Researcher: The target is nucleoside-triphosphatase DRJ56_06120, from the TACK group.

Target sequence: MRSGTPRGGAPKILVTGRPGIGKTTVVRRVAELCSRAGLKAGGMVTYEVREGGRRVGFKILDLMTGEEGVLAWVGLPGRLRVGRYTVSLEGLEGVGVRAIRRALEGADVVIIDEIGPMELYSEEFKRAVEDALASDKPVVATIHVRADRYPFCRRVKSTPGVKVYTVTLSNRNALPRVIFSELSSLLRG

Starting minibinder sequence: MSLPEQLVEVVVELSDATERNVDPREARDAKRRLKALLAELVAADSFYTELRDRLRWYLRNERRMSRGERRRRIFALIDYAEDYYR

The two are predicted to dock like this:
Amino acid sequence: MRSGTPRGGAPKILVTGRPGIGKTTVVRRVAELCSRAGLKAGGMVTYEVREGGRRVGFKILDLMTGEEGVLAWVGLPGRLRVGRYTVSLEGLEGVGVRAIRRALEGADVVIIDEIGPMELYSEEFKRAVEDALASDKPVVATIHVRADRYPFCRRVKSTPGVKVYTVTLSNRNALPRVIFSELSSLLRG
Amino acid sequence: MSLPEQLVEVVVELSDATERNVDPREARDAKRRLKALLAELVAADSFYTELRDRLRWYLRNERRMSRGERRRRIFALIDYAEDYYR
Repeated sequence: MRSGTPRGGAPKILVTGRPGIGKTTVVRRVAELCSRAGLKAGGMVTYEVREGGRRVGFKILDLMTGEEGVLAWVGLPGRLRVGRYTVSLEGLEGVGVRAIRRALEGADVVIIDEIGPMELYSEEFKRAVEDALASDKPVVATIHVRADRYPFCRRVKSTPGVKVYTVTLSNRNALPRVIFSELSSLLRG
Repeated sequence: MSLPEQLVEVVVELSDATERNVDPREARDAKRRLKALLAELVAADSFYTELRDRLRWYLRNERRMSRGERRRRIFALIDYAEDYYR
């Protein structure tokens, strides 16, 4: 638990929900709203890759540079596994963590998609998340639906000032503007 | 092997049986095992009820689906199970 860090000025928002409900879409729409308002959104987002309709892996995109890396893939050598996917620390740290660090230096809003089981293999990723939450910058992050199973994620969710939204079918279309409103009210004041 | 890991294996097995048009007995056995595992998971954690409900709907309706539709829905179930149980 981070204690003694004042955070009353910059919103720290977590977005969670069941697989396929639209968590990534919500945070991408927040980034689009930021862009239309002249704000720079940075950080990392992830997306799945399919071959023949079957998912074979996940990649990371750096929102500021467009650089991509592998987060996890079926059949890669290595011991860091989540289900049938082997996690690539090279891609996660070389692209994902660097994307978070770049956003902390030069973006108006830091996006982290996703704080989840694959990313938690990296101590560098966990430190970057902690630094983002302790920073004076707005943070919008997705967090895995089963986050409470992981001690790190419980600490993230219990950080003072962190606000958690659960995406549902009834709220997912409205949530991006709700989140953006919180970000923009800070920026006006 | 944990129950969530066993579930992912059986869902993958069911996908393979559907896609490869294997012996109908193999597909039936995989469906039976899947139902049993889901019942155990729901008993332990009600969070799995949505996965169970999605599977039940698929099993009731699969005979009315084209091969392409069945393939898409099985892959969606695999993705959901993989994402949910990780």

Modeller: All structures and outcomes here are computed by a structural model, so they are plausible but untested.

Researcher: The first trial swaps D45Y, Y80T and E82I into the binder. What do the old residues touch on the target?

Modeller: D45 grazes the target's R146, and Y80 rests on its P19. E82 forms salt bridges with the target's R55 and R84 and hydrogen-bonds to its Y85. The swaps bring a large predicted loss, with no reliable placement of the binder. Removing acids that face arginines probably hurts, but no swap is isolated.

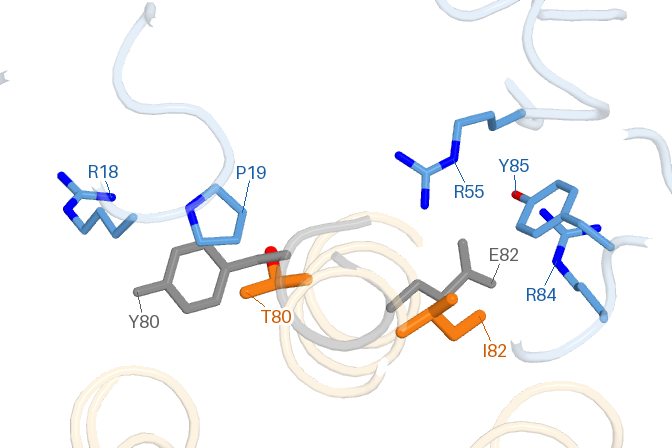
Binder swaps E82I and Y80T near target R18, P19, R55, R84 and Y85, with old side chains gray, new ones orange and target residues blue. In every panel, a dashed line is a polar contact in that particular model; the text follows the consensus of the predictions, so the two can differ.

Researcher: What about E50N, F75L and D79L?

Modeller: E50 pairs with the target's R18, F75 lies against its G53 and R54, and D79 bridges its R50 and R55. The modelled interface deteriorates sharply, leaving no trustworthy pose. Leucine cannot replace D79's charge pairing, which is one possible cause.

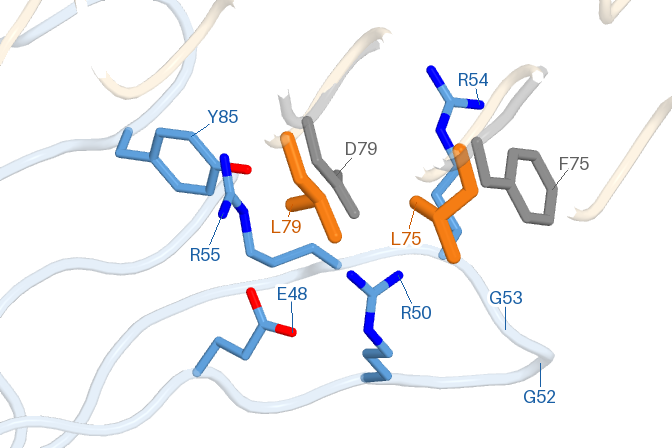
D79L and F75L, laid onto the earlier pose, near target R50, G53, R54 and R55.

Researcher: And E50I alone, replacing the salt bridge partner of the target's R18?

Modeller: That gives a large predicted gain and becomes the running best. I50 lies against R18, while the binder's R86 moves from the target's V82 to its F58. Arginine has a long hydrocarbon stem, and covering it may be worth more here than pairing with its charge.

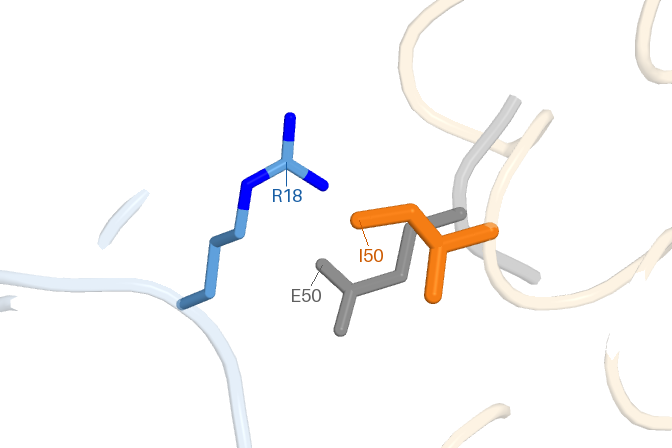
E50I beside target R18.

Researcher: Next is D45E. What does D45 do in the running best?

Modeller: It now forms salt bridges with the target's R146 and R149. The predicted loss is large. E45 holds no lasting contact, and the binder's F47 leaves the target's V145 and R146. The charge is unchanged, so the extra methylene probably misplaces the carboxylate.

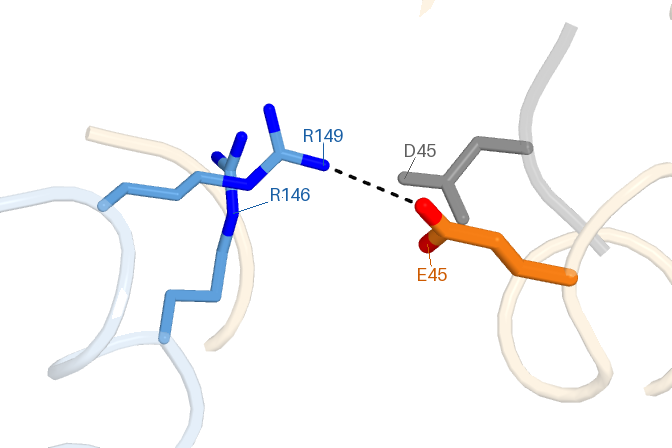
D45E with target R146 and R149.

Researcher: What does F47Y do to that ring against the target's V145 and R146?

Modeller: The modelled interface deteriorates greatly. Y47 keeps both neighbours, but the binder's R71 and D83 lose hydrogen bonds to the target's G52 and H144. The added hydroxyl may nudge the binder in this setting, though the local contacts don't explain the loss.

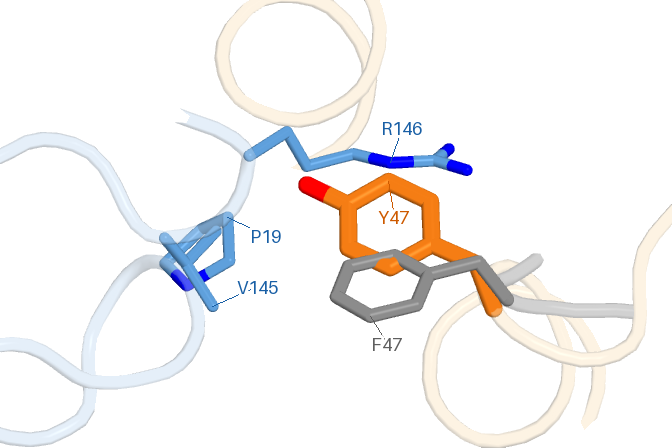
F47Y with target P19, V145 and R146.

Researcher: Suppose F47Y comes with V8E and F75W. V8 has no regular partner, and F75 meets the target's G53 and R54.

Modeller: A large predicted loss follows. E8 finds no partner, Y47 keeps only the target's V145, and W75 only its R54. The bigger rings may fit less well here, but their effects cannot be separated.

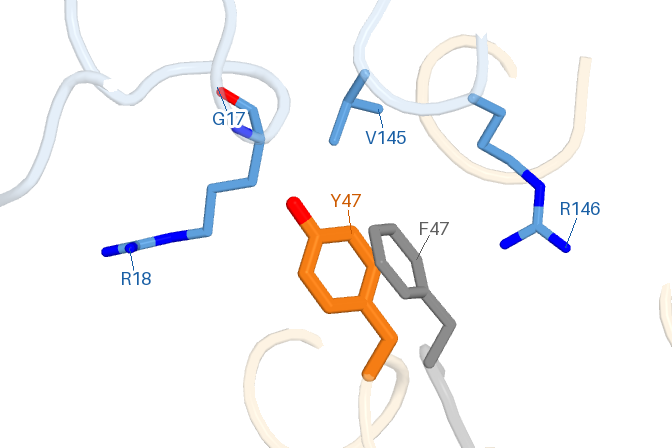
F47Y with target G17, R18, V145 and R146.

Researcher: And F47Y with E5Y and D16Y? E5 brushes the target's G83, and D16 its R54.

Modeller: The modelled interface deteriorates markedly. Y5 settles against the target's G83, Y16 has no steady partner, and Y47 keeps R146 but loses V145. The binder's R86 gains a salt bridge with the target's E114, which apparently does not compensate.

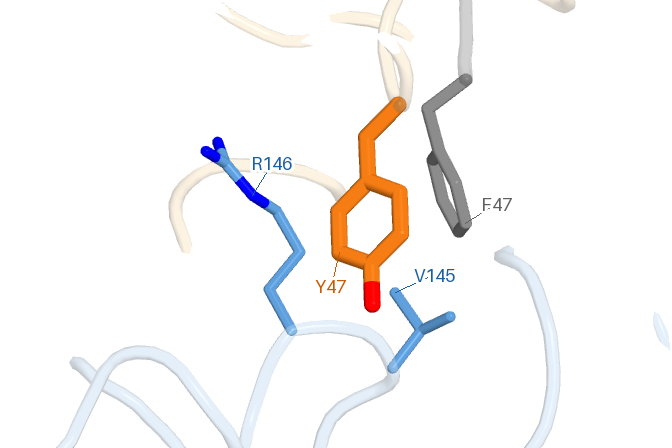
F47Y with target V145 and R146.

Researcher: The next trial combines D45E, F47Q and D79W.

Modeller: D45 pairs with the target's R146 and R149, F47 covers its V145 and R146, and D79 holds its R50 and R55. The result is a large predicted loss, without a dependable pose. D45E is already costly alone, and giving up a ring and an acid may compound that.

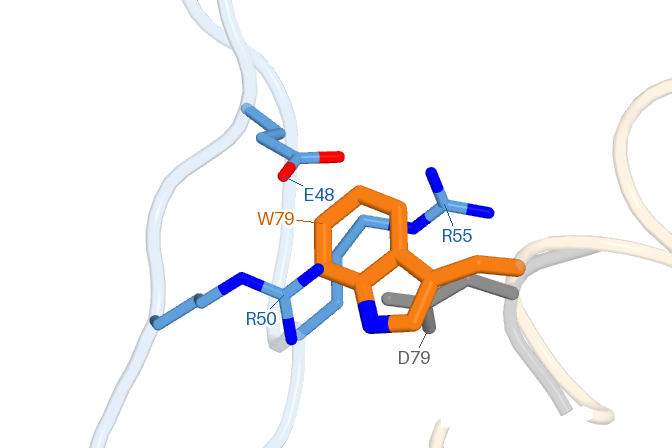
D79W, laid onto the earlier pose, near target E48, R50 and R55.

Researcher: What about F47Y, at the target's V145 and R146, together with R63D and R64K, which replace residues with no steady target contact?

Modeller: The modelled interface improves, making this the running best. The binder shifts, and Y47 reaches the target's P19 as well as V145 and R146. The binder's V8 meets the target's R84, and its Y85 meets V82. D63 and K64 make no lasting contact. Since F47Y alone loses, they seem to help indirectly, perhaps by making the binder less positive against an arginine-rich site.

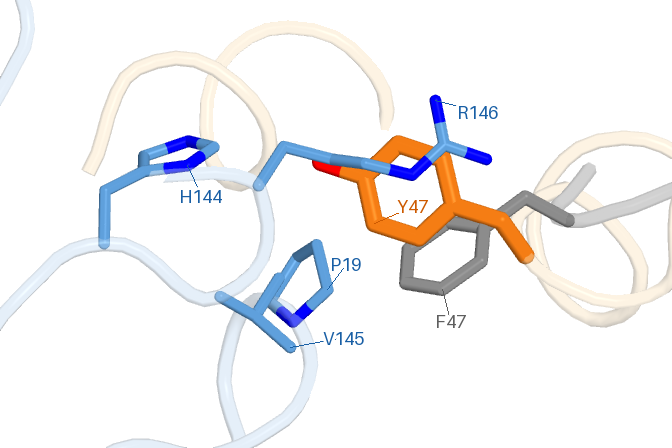
F47Y with target P19, H144, V145 and R146.

Researcher: With V8 now against the target's R84, how does V8E fare?

Modeller: It brings a large predicted loss. E8 does form a salt bridge with R84, but the binder's E5 leaves the target's G83, and Y47 leaves R146. The new charge pair apparently fails to repay the packing it displaces.

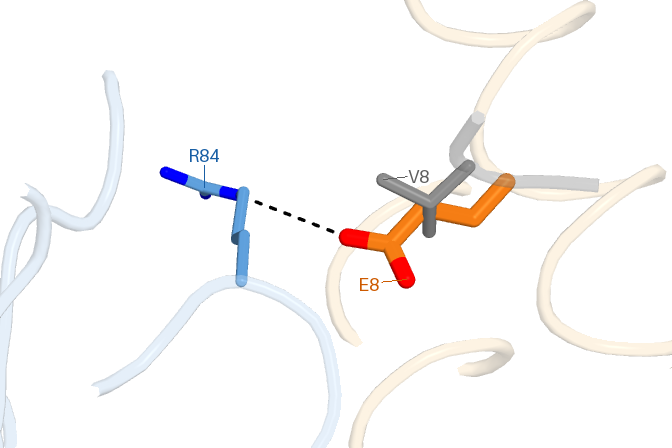
V8E beside target R84.

Researcher: Next come V22I, L55F and F75W. Of the old residues, only F75 steadily touches the target, at R54.

Modeller: The modelled interface deteriorates substantially. W75 stays on the target's R54, while I22 and F55 have no regular partners. The binder shifts, bringing its own R54 near the target's R18 and taking E5 and V8 off the target's G83 and R84. Charge repulsion may contribute.

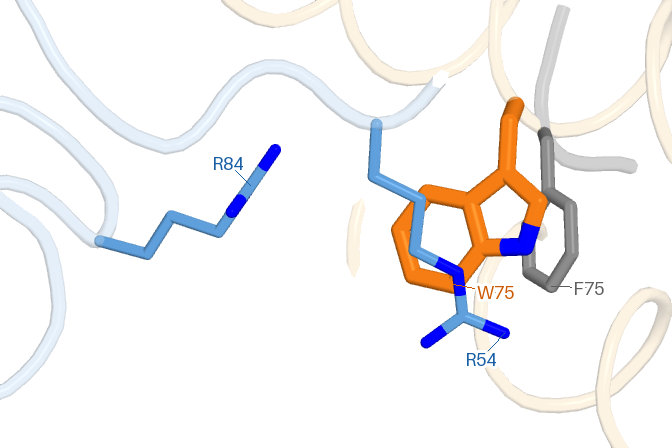
F75W with target R54 and R84.

Researcher: And F75W with V8E and A44E? F75 and V8 touch the target's R54 and R84, while A44 has no steady contact.

Modeller: Here too the predicted loss is large. W75 keeps R54, but neither new glutamate finds a partner. The pose moves, and the binder's Y84 loses its backbone hydrogen bond to the target's H144. V8E is a suspect, since it also loses alone.

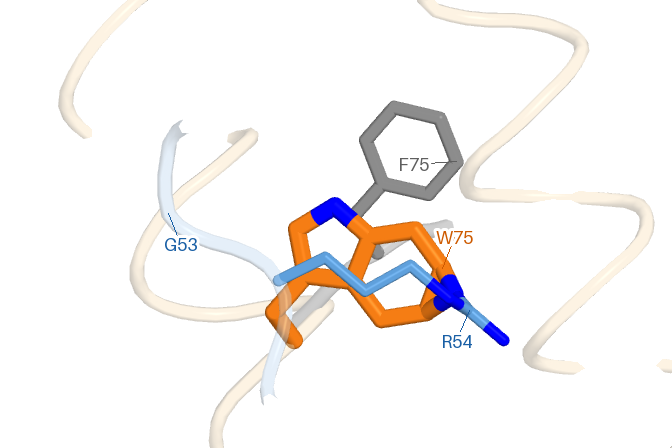
F75W with target G53 and R54.

Researcher: What happens with E5A, Y48K and F75N?

Modeller: E5 hydrogen-bonds to the backbone of the target's G83, Y48 skims its R146, and F75 leans on its R54. The modelled interface deteriorates severely, and the binder's position becomes uncertain. Losing aromatic surface and adding a positive charge near R146 are both plausible causes.

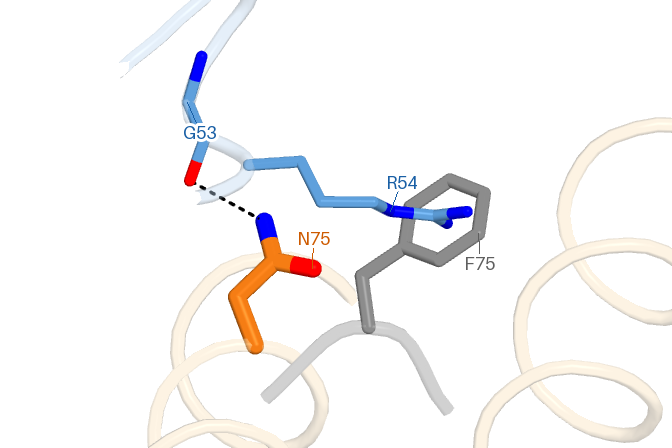
F75N near target G53 and R54.

Researcher: Does K31M matter, given that K31 has no steady target contact?

Modeller: It gives a predicted loss. M31 has no such contact either, yet the pose shifts, separating the binder's E5 from the target's G83 and D45 from its R146. Nothing at position 31 explains why.

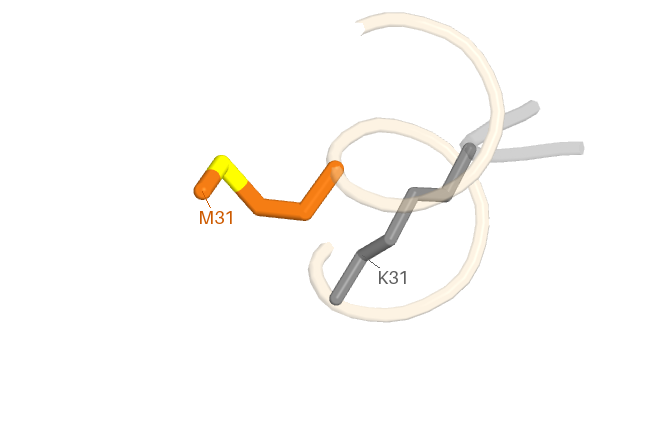
K31M, with no target residue close enough to draw.

Researcher: And K31M with K35H and F75W? Neither lysine holds the target, and F75 sits on its R54.

Modeller: This is a predicted gain and the new running best. W75 remains on R54, while M31 and H35 make no steady contact. The binder's first helix trades contacts: E5 and V8 let go, V12 meets the target's G83 and R84, and E19 pairs with its R54. A broad ring against arginine and less positive charge may both help, but no single swap earns the credit.

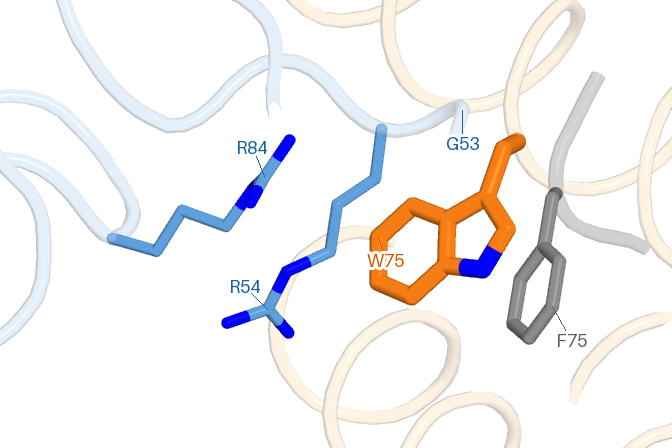
F75W with target G53, R54 and R84.

Researcher: What about R86Q? R86 lies against the target's F58 and M118, close to the like charge of its R55.

Modeller: The modelled interface deteriorates. Q86 only brushes F58, M118 and their neighbours. Arginine's longer side chain probably supplies packing that outweighs the repulsion.

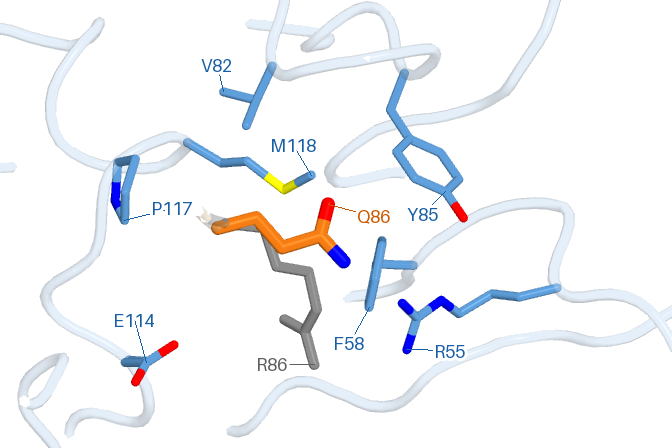
R86Q with target R55, F58, E114 and M118.

Researcher: How do S15Q, I78D and E82Y fare?

Modeller: S15 and I78 graze the target's R84, while E82 bridges its R55 and R84 and hydrogen-bonds to its Y85. The outcome is a large predicted loss. Q15 hydrogen-bonds to R84, D78 pairs with R55, and Y82 lies on the target's V82, G83 and Y85. However, the binder shifts, pulling Y47 off the target's V145 and R146, and I50 off its R18. The new contacts seem to cost more valuable ones.

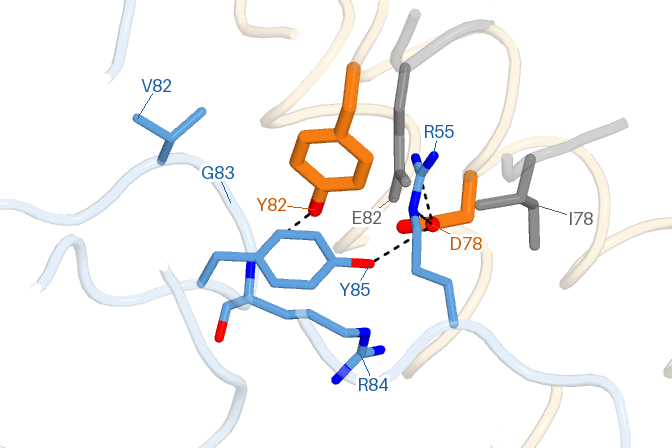
E82Y and I78D with target R55, V82, G83, R84 and Y85.

Researcher: Which design is best overall?

Modeller: The one carrying K31M, K35H, F47Y, E50I, R63D, R64K and F75W, a large predicted gain over the start with a confidently modelled interface.

Final sequence: MSLPEQLVEVVVELSDATERNVDPREARDAMRRLHALLAELVAADSYYTILRDRLRWYLRNEDKMSRGERRRRIWALIDYAEDYYR

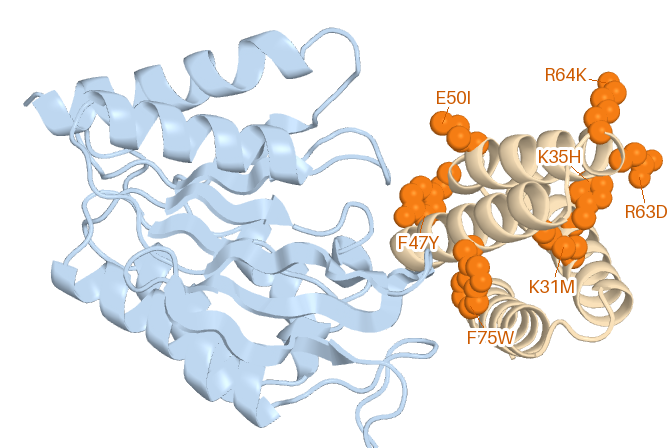
The final complex, with the target pale blue, the binder pale orange and changed side chains as orange spheres.

Researcher: So what does this target want from a binder?

Modeller: The predictions favor acids for some of its arginines and packing for others. The binder's D79, E82 and D83 engage the target's R50, R55 and R84 between them, though none is tested alone. A short acid, D45, suits the target's R146. Nonpolar I50 suits its R18, and W75 and E19 share its R54.

The binder's Y47, Y80 and Y84 surround the target's P19, with Y47 also covering V145 and R146. The binder's V12 meets the target's G83 and R84, its Y85 meets V82, and its long R86 reaches F58 and M118. Y47 and W75 feature in predicted gains only alongside particular distant swaps, so context matters.

The predictions disfavor lengthening D45, shortening R86 to glutamine, putting glutamate at binder position 8, and combinations that remove D79, E82 or the rings at 47 and 75. An added salt bridge is no assurance of a predicted gain when packing is lost elsewhere.